Target: Veg protein, from Bacillota (possibly one domain of it). MPDYNAIGEIKDSLEQCVGKKIKLKANGGRKKVIEKEGILENTYPSLFIIRVDESSFSQRFTFNYADVLTKTVELTLIDDKQWNLAAK
Binder at the start, a nanobody: QVQLQESGGGLVQPGGSLRLSCAASGSTSNIVLTGWYRQAPGKQREQVATIISDGSLWYADSVKGRFTISRDNAKNTVYLQMNSLKPEDTAVYYCNAFFLIGIYLIDSSWGQGTQVTVSS

Predicted complex (target, then binder):
Amino acid sequence: MPDYNAIGEIKDSLEQCVGKKIKLKANGGRKKVIEKEGILENTYPSLFIIRVDESSFSQRFTFNYADVLTKTVELTLIDDKQWNLAAK
Amino acid sequence: QVQLQESGGGLVQPGGSLRLSCAASGSTSNIVLTGWYRQAPGKQREQVATIISDGSLWYADSVKGRFTISRDNAKNTVYLQMNSLKPEDTAVYYCNAFFLIGIYLIDSSWGQGTQVTVSS
Repeated sequence: MPDYNAIGEIKDSLEQCVGKKIKLKANGGRKKVIEKEGILENTYPSLFIIRVDESSFSQRFTFNYADVLTKTVELTLIDDKQWNLAAK
Repeated sequence: QVQLQESGGGLVQPGGSLRLSCAASGSTSNIVLTGWYRQAPGKQREQVATIISDGSLWYADSVKGRFTISRDNAKNTVYLQMNSLKPEDTAVYYCNAFFLIGIYLIDSSWGQGTQVTVSS
């Protein structure tokens, strides 16, 4: 049986993307979909923080790595025109 | 609303030690993480160490093995034990806490910080 850790792989991928622009898509319930563009501000052992800058203030959201695995939140790396890397 | 007060800075020789304190007052029940940050003259504020409510810890590479963050819940205080201090550790040190209101993570206001100076 392979020694596979899907959560660890998600965490490793996100750690490489700290400081980069990302698109988050999260279910808000009742067919609400929250779509935001922000910065992957920090990764921590158990959670990560996304900062969404508005015109006059910043909003911050926190998620567990399991939220990515279960697709409670979906993350897409936004970069220059050359390439996109999906966080997963 | 939570308020944070930094203390414990000072002047110390290279190789020395200091222990910083971040005392919290007000409503502390929703704190998700508390972090130490530092800002040297002419530089951007950088994250140094963080303790999460579940007890997990994070350190910047520049301080790993030298600094230790810890929390005393009875005193509502987070500590930064700084050992083997170097001149490049000279900065104003700040603490900041993040807490949840609904789905949003909100930080405390920045205080004045505590000055740490490492010089021979």

Residues are numbered sequentially along each chain shown. Nothing here was tested in the laboratory: every structure, and every effect on binding, is a model's prediction.

Step 1: Y104R

The edit Y104R, in CDR3 of the binder, left predicted binding about the same. It exchanged an aromatic ring with a hydroxyl for a long, positively charged side chain. The model gave no trustworthy placement of the binder on the target, either before or after, so no contact can account for the result. The starting design remained the best design so far, with Y104 in place.

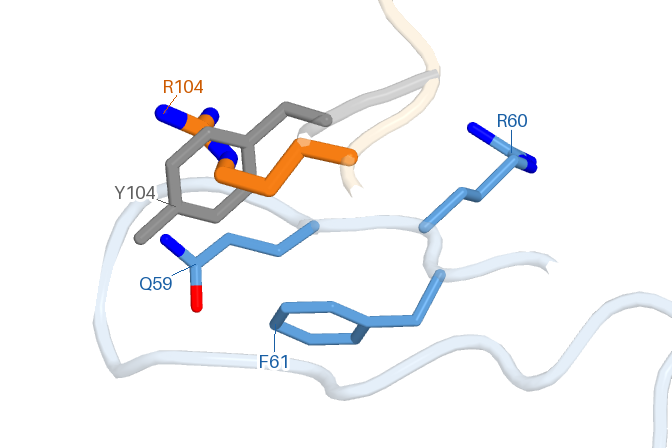
Y104R close-up, with the old side chain in gray, the new one in orange and target residues Q59, R60 and F61 in blue. These views use one predicted model apiece and draw its polar contacts as dashes; the discussion ignores those that don't recur across predictions.

Step 2: I52S and D107P

Two edits were made together: I52S in CDR2 and D107P in CDR3. The pair ranked worse than the best design so far and was dropped. I52S replaced a greasy side chain with a small polar one, while D107P removed a negative charge and introduced a rigid proline. Either change could have done the harm, and with no reliable placement of the binder, the model offers no way to divide the blame.

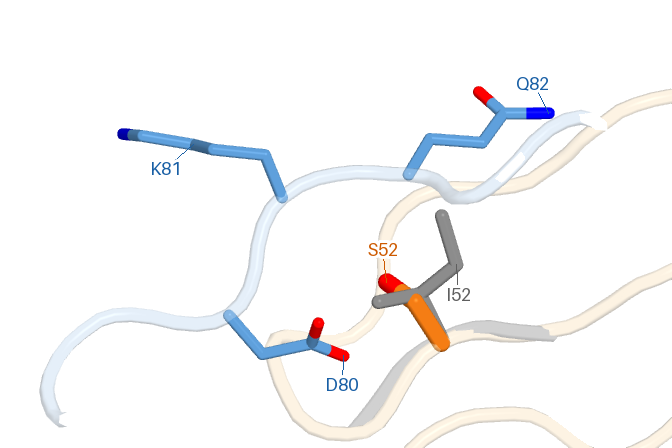
I52S close-up, with the old binder laid onto the new pose and target residues D80, K81 and Q82 drawn.

Step 3: W58L

W58L, a single edit in CDR2, was predicted to weaken binding, so W58 stayed. Leucine is still hydrophobic, but it is smaller than tryptophan and has no aromatic ring. Loss of that broad ring is a plausible reason for the drop, though only an inference, because the contacts of this residue could not yet be modelled with confidence.

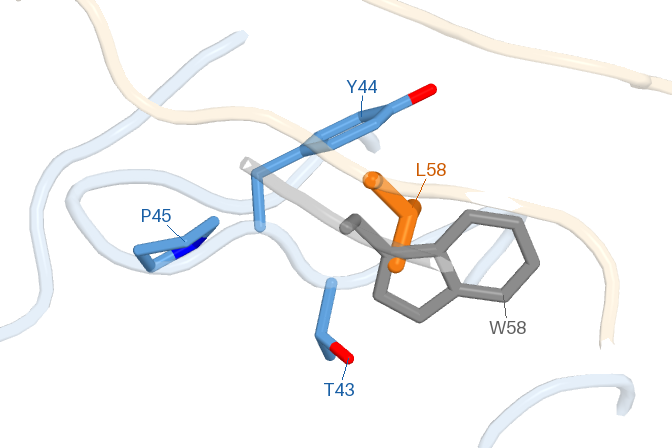
W58L close-up, with target residues T43, Y44 and P45 drawn.

Step 4: S56Y

S56Y, also in CDR2, was inferior by the score, and the serine was kept. The edit put a bulky aromatic side chain where there had been a very small one. Both can form hydrogen bonds through a hydroxyl, so the main difference is size, and a tight fit at this position may be what counted against tyrosine. The uncertain pose leaves that unconfirmed.

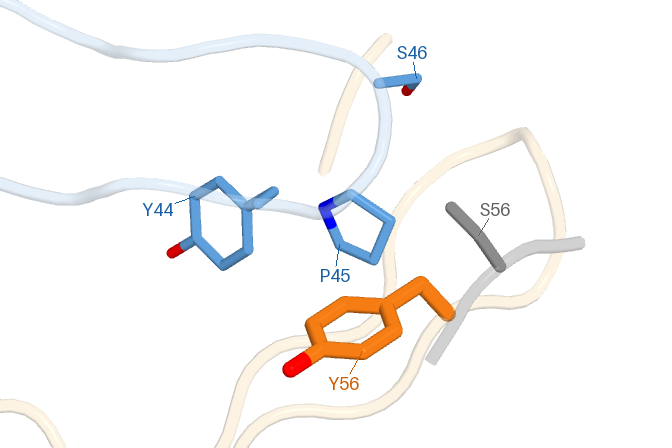
S56Y close-up, with target residues Y44, P45 and S46 drawn.

Step 5: T50L

With T50L, at the start of CDR2, the design was predicted to bind more weakly than the best design so far, which therefore did not change. Threonine is compact and carries a hydroxyl; leucine is somewhat larger and purely hydrophobic. The edit stood alone, so the loss belongs to it, but no dependable contacts were available to show how it arose.

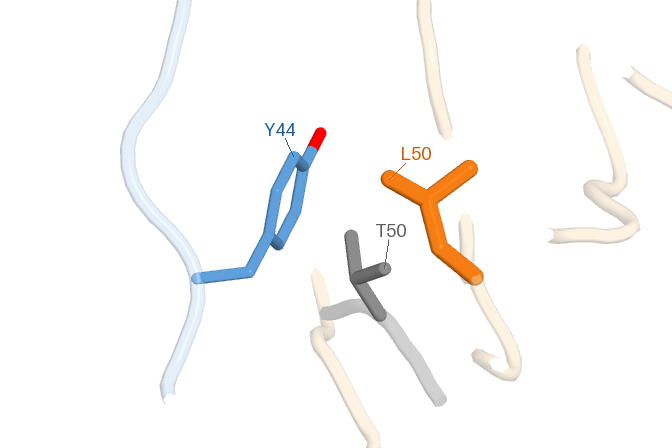
T50L close-up, with target residue Y44 drawn.

Step 6: I52V and S56T

This step paired two conservative edits in CDR2, I52V and S56T. Predicted binding was weaker, and neither edit was carried forward. Valine is slightly smaller than isoleucine, and threonine is serine with an extra methyl group. Small changes in shape may matter in this loop, but the pair does not reveal which one mattered, and the pose was again too uncertain to help.

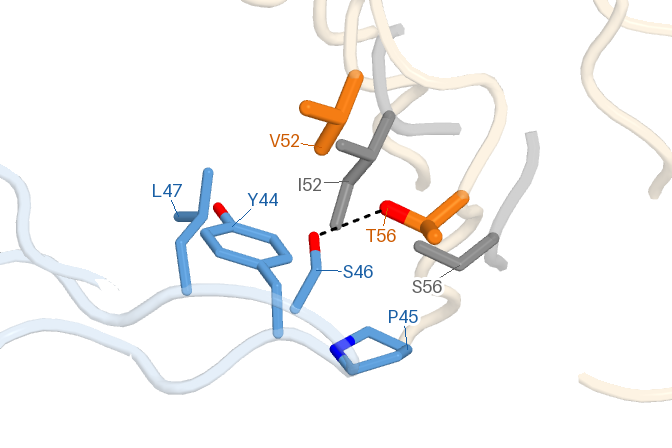
I52V and S56T close-up, with target residues Y44, P45, S46 and L47 drawn.

Step 7: L33P and L105S

L33P in CDR1 was combined with L105S in CDR3. Together they ranked worse, and the best design so far kept both leucines. Each edit gave up a hydrophobic side chain, and proline also restricts the backbone. Lost greasy surface is a reasonable suspect, but the two effects cannot be separated, and there were no trusted contacts to check against.

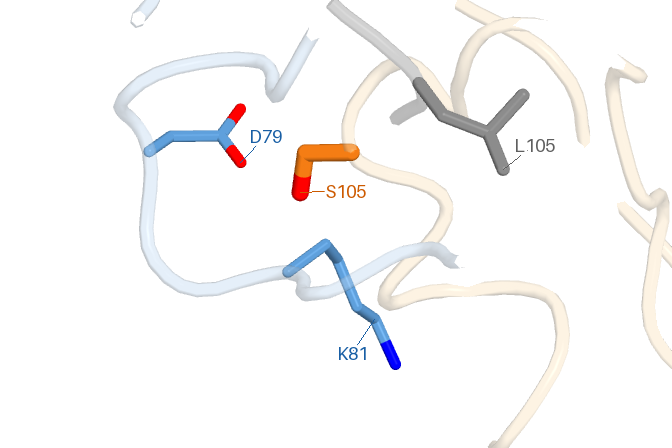
L105S close-up, with the old binder laid onto the new pose and target residues D79 and K81 drawn.

Step 8: L100R and Y104R

Two CDR3 edits were made together, L100R and Y104R. This design ranked better than the best design so far and replaced it, so both arginines were carried forward. The model now placed the binder with confidence: R100 lay against the target's T62, and R104 against its F61.

Y104R had made about no difference alone in step 1, so the gain seems to need L100R, either by itself or in partnership with R104. L100R was never tried alone, which leaves that choice open.

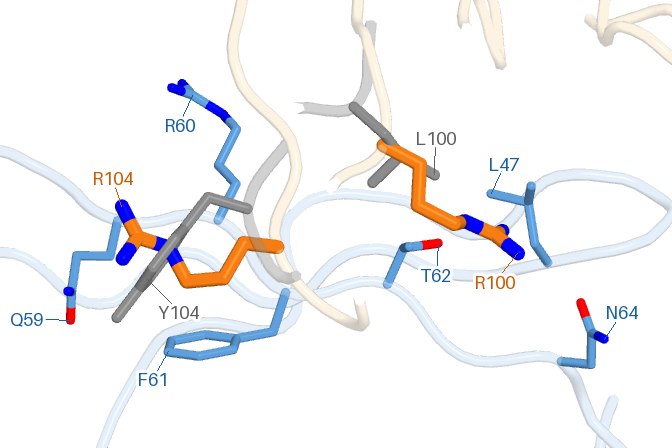
Y104R and L100R close-up, with target residues L47, Q59, R60, F61, T62 and N64 drawn.

Step 9: S56V and L57F

The neighboring CDR2 edits S56V and L57F were predicted to weaken binding, and they were set aside. In the best design so far, S56 sat against the target's P45, while L57 made only slight contact with that same proline. After the edits, neither residue had a reliable placement. Valine cannot offer the hydroxyl that serine has, which may have hurt, but L57F changed at the same time and could share the responsibility.

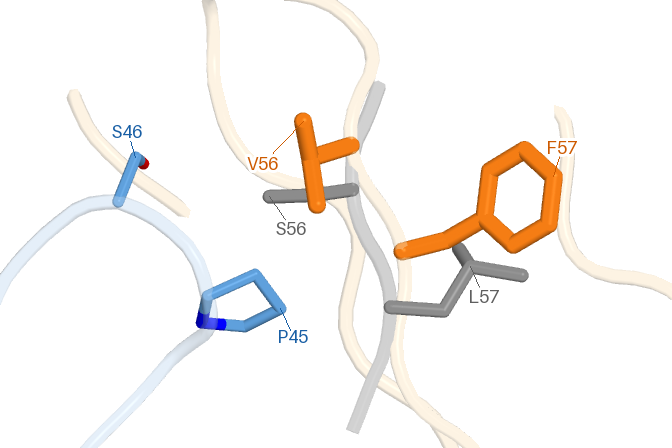
S56V and L57F close-up, with target residues P45 and S46 drawn.

Step 10: S56I and L57H

The same two positions were edited again, this time as S56I and L57H. The result was much inferior by the score, and S56 and L57 stayed. The contact between S56 and the target's P45 could no longer be modelled with confidence, nor could the slight one from L57. Isoleucine is a much bulkier side chain than serine, so crowding is a possible cause. The histidine next door prevents a firm verdict on either edit.

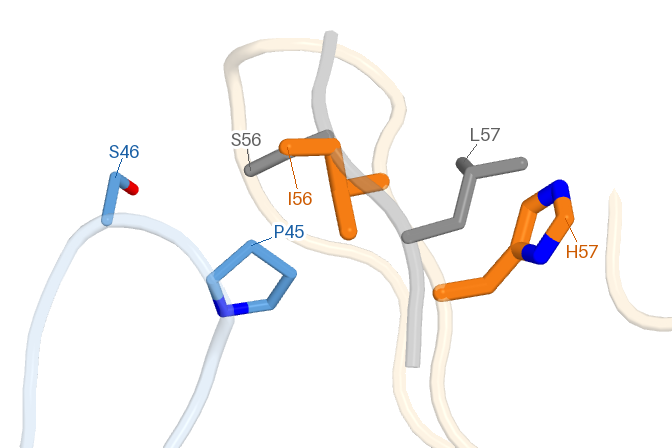
S56I and L57H close-up, with target residues P45 and S46 drawn.

Step 11: D54H and W58H

D54H and W58H placed two histidines in CDR2. The design was predicted to bind far more weakly, and the best design so far was unchanged. Before the edits, D54 formed a hydrogen bond with the target's S46, and W58 packed against its N42 and Y44. Neither histidine had a trustworthy position afterward. Histidine's ring is smaller than tryptophan's, so the packing at 58 probably suffered, but the loss of the aspartate may have mattered just as much.

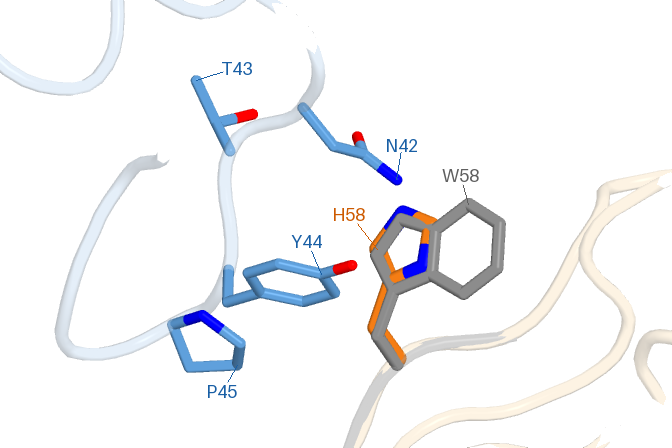
W58H close-up, with the variant laid onto the earlier design's pose and target residues N42, T43, Y44 and P45 drawn.

Step 12: S56D and W58I

S56D and W58I, both in CDR2, also ranked far worse and went no further. S56 had rested on the target's P45, and W58 on its N42 and Y44; the model could not place either replacement with confidence. Isoleucine, like the leucine of step 3, is hydrophobic without being aromatic, which again suggests that the ring of W58 is useful. Here, though, the negative charge added at position 56 may have contributed.

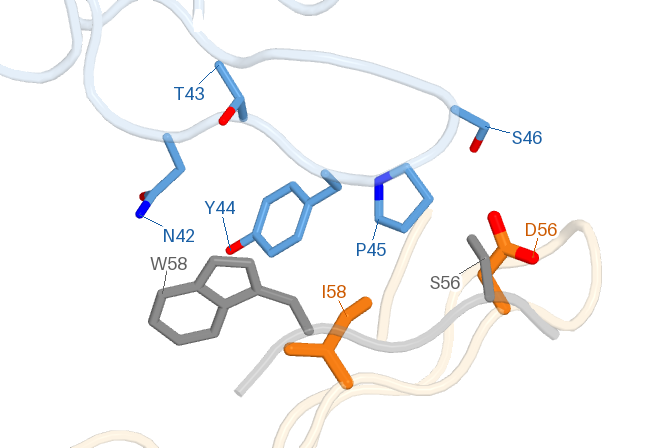
W58I and S56D close-up, with target residues N42, T43, Y44, P45 and S46 drawn.

Step 13: S56V and I103D

S56V in CDR2 was joined to I103D in CDR3, and predicted binding was far weaker. The best design so far kept S56 and I103. That isoleucine had packed against the target's F61 and F63, while its backbone hydrogen-bonded with the backbone of T62. S56 had its contact with P45. Confidence in the pose was lost after the edits. A negative charge is poorly suited to two phenylalanine rings, so I103D is a likely contributor, although S56V was present too.

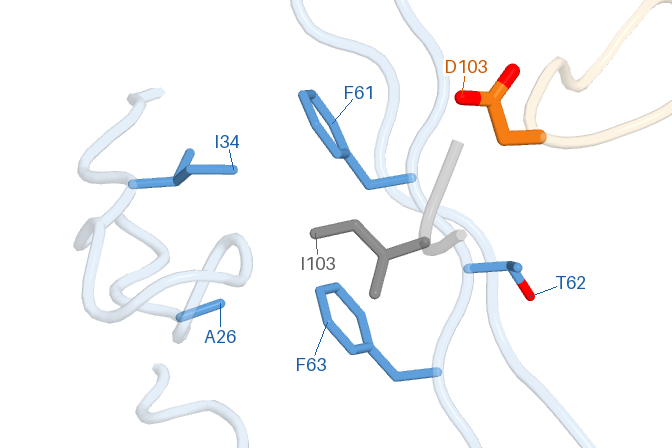
I103D close-up, with the variant laid onto the earlier design's pose and target residues A26, I34, F61, T62 and F63 drawn.

Step 14: I103L and L105E

Two CDR3 edits, I103L and L105E, gave a design that ranked far better, and both were carried forward into a new best design so far. The binder's pose shifted. I103 had packed on the target's F61 and F63, but L103 made only light contact with G28. L105 had packed on I49 and T62 and shared a backbone hydrogen bond with R60; E105 instead hydrogen-bonded to Q59 and packed on F61.

Unedited residues moved as well. F98 now packed on I49, and R104 exchanged its packing on F61 for packing on F63 and a backbone hydrogen bond with T62. Glutamate can pair with a polar glutamine in a way leucine cannot, which may have helped. Still, the shift involved the whole loop, and neither edit was tested alone.

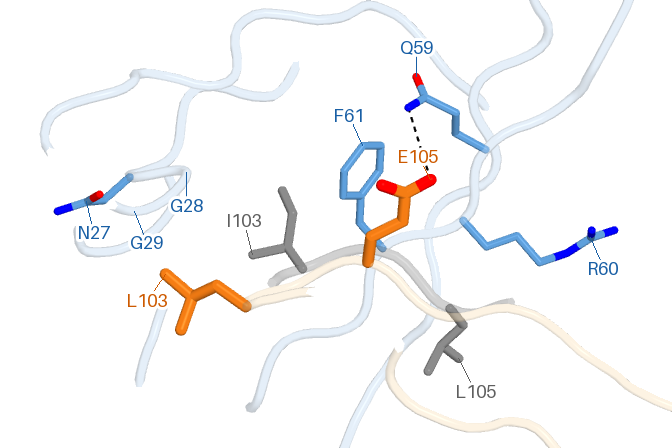
L105E and I103L close-up, with the old binder laid onto the new pose and target residues N27, G28, G29, Q59, R60 and F61 drawn.

Step 15: I52G and I106V

I52G in CDR2 and I106V in CDR3 together left the ranking about where it was, so the best design so far kept both isoleucines. I52 had packed on the target's Y44 and P45, and G52 held no steady contact. V106 retained the backbone hydrogen bond with R60 and the packing on R60 and T62, but no longer packed on I49. Contacts from the binder's Q47 to Y44 and from F98 to R60 also disappeared.

On contacts alone, a loss might have been expected. They do not explain the level result.

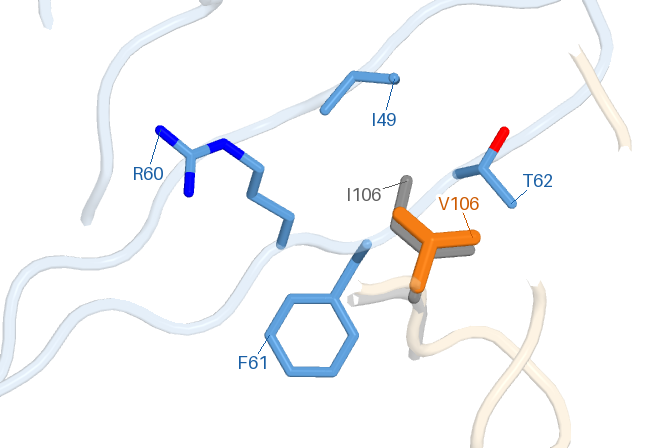
I106V close-up, with target residues I49, R60, F61 and T62 drawn.

Step 16: F98V

F98V, a lone edit in CDR3, was predicted to bind more weakly, and F98 was retained. The phenylalanine had packed on the target's I49 and R60; the valine reached only I49. I106 gained packing on F61, while a hydrogen bond from the binder's Q47 to N42 was lost. The smaller, non-aromatic side chain probably covered less of the target, and the new contact from I106 did not make up for it.

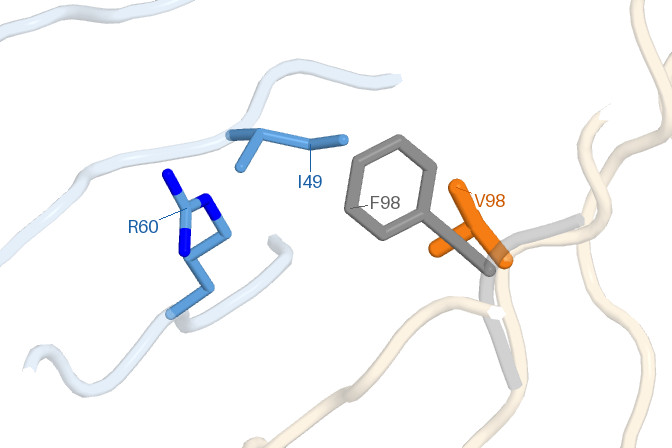
F98V close-up, with target residues I49 and R60 drawn.

Step 17: L33V and D54E

L33V in CDR1 and D54E in CDR2 were mild edits, yet the pair ranked worse and was not kept. V33 still packed on the target's Y44 and added L47. E54 still hydrogen-bonded to S46 and packed on it too. The one recorded loss was a hydrogen bond from the binder's Q47 to Y44. That may be part of the cost, but the contacts at the edited positions give no clear reason for the decline.

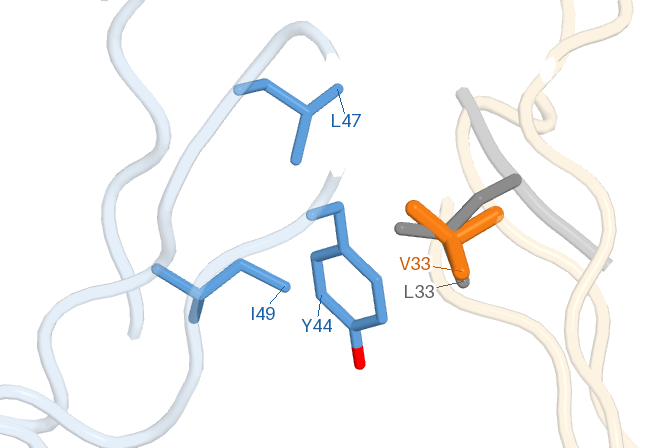
L33V close-up, with target residues Y44, L47 and I49 drawn.

Step 18: R104Y

R104Y restored tyrosine at position 104 in CDR3, within a loop that now also held R100, L103 and E105. It was superior by the score and became the best design so far. R104 had packed on the target's F63 and formed a salt bridge with D67. Y104 gave up that salt bridge, kept packing on F63, and added A26 and I34. Its side chain also hydrogen-bonded to the backbone of N27, while the backbone hydrogen bond with T62 remained.

An aromatic ring suits these largely hydrophobic neighbors better than a charged chain does, which probably outweighed the lost salt bridge. Arginine had been part of the gain in step 8, but in a different loop and pose.

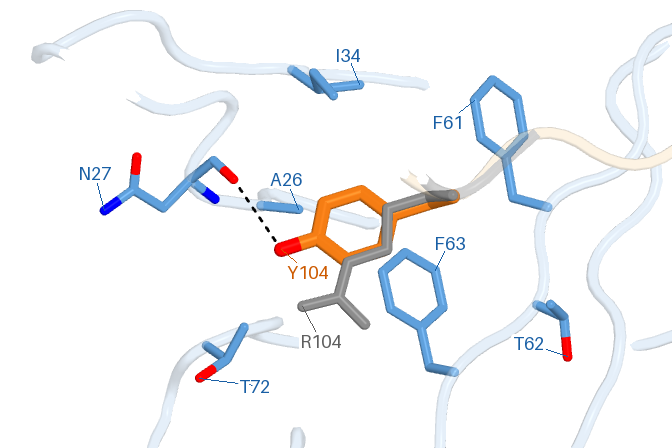
R104Y close-up, with target residues A26, N27, I34, F61, T62, F63 and T72 drawn.

The best design overall

The design from step 18 was the best of all and ranked far better than the starting one. It differs from the start by L100R, I103L and L105E; position 104 is tyrosine again. Its interface was modelled with confidence.

Final binder: QVQLQESGGGLVQPGGSLRLSCAASGSTSNIVLTGWYRQAPGKQREQVATIISDGSLWYADSVKGRFTISRDNAKNTVYLQMNSLKPEDTAVYYCNAFFRIGLYEIDSSWGQGTQVTVSS

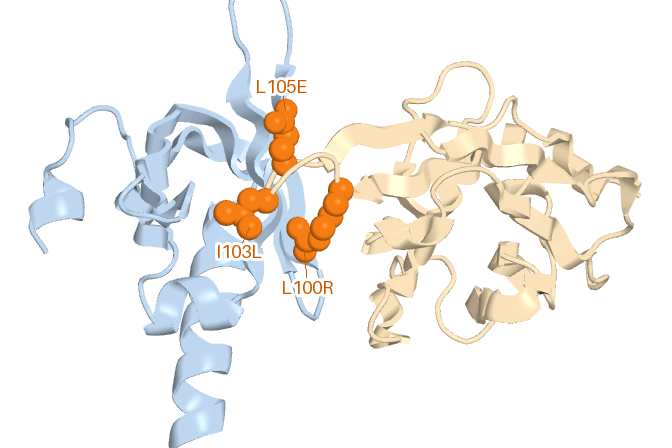
The whole final complex, with the target in pale blue, the binder in pale orange and the side chains that differ from the start as orange spheres.

What this target wants from a binder

The predictions favor a CDR3 that combines hydrophobic, aromatic and polar side chains along the target's strand from Q59 to F63. At 104, tyrosine served best in the final loop, reaching A26, I34 and F63 and bonding to N27. At 105, glutamate engaged Q59 and F61, though its benefit was never separated from that of I103L. At 98, a large aromatic side chain is favored over valine, and at 106, isoleucine packs on I49, R60 and T62. R100 arrived with a gain but makes no listed contact in the final interface, so its role is uncertain.

CDR2 is best left compact and polar where it meets P45 and S46. Every replacement at S56 accompanied a worse ranking, but only tyrosine was tested there alone. D54 hydrogen-bonds to S46, and its replacements also did worse, always with a second edit. T50 is favored over leucine. W58 calls for a broad aromatic ring: leucine alone did worse, as did the histidine and isoleucine pairs. I52 is less clear, since glycine was tolerated alongside I106V while serine and valine appeared in weaker pairs. L33 packs on Y44, and its replacements also fared worse in pairs.

The predictions advise against bulk at 56, loss of the ring at 58 or 98, and, more tentatively, a negative charge at 103. They also suggest judging each CDR3 residue in the context of its loop, since arginine at 104 was neutral alone, part of a gain with R100, and then surpassed by tyrosine.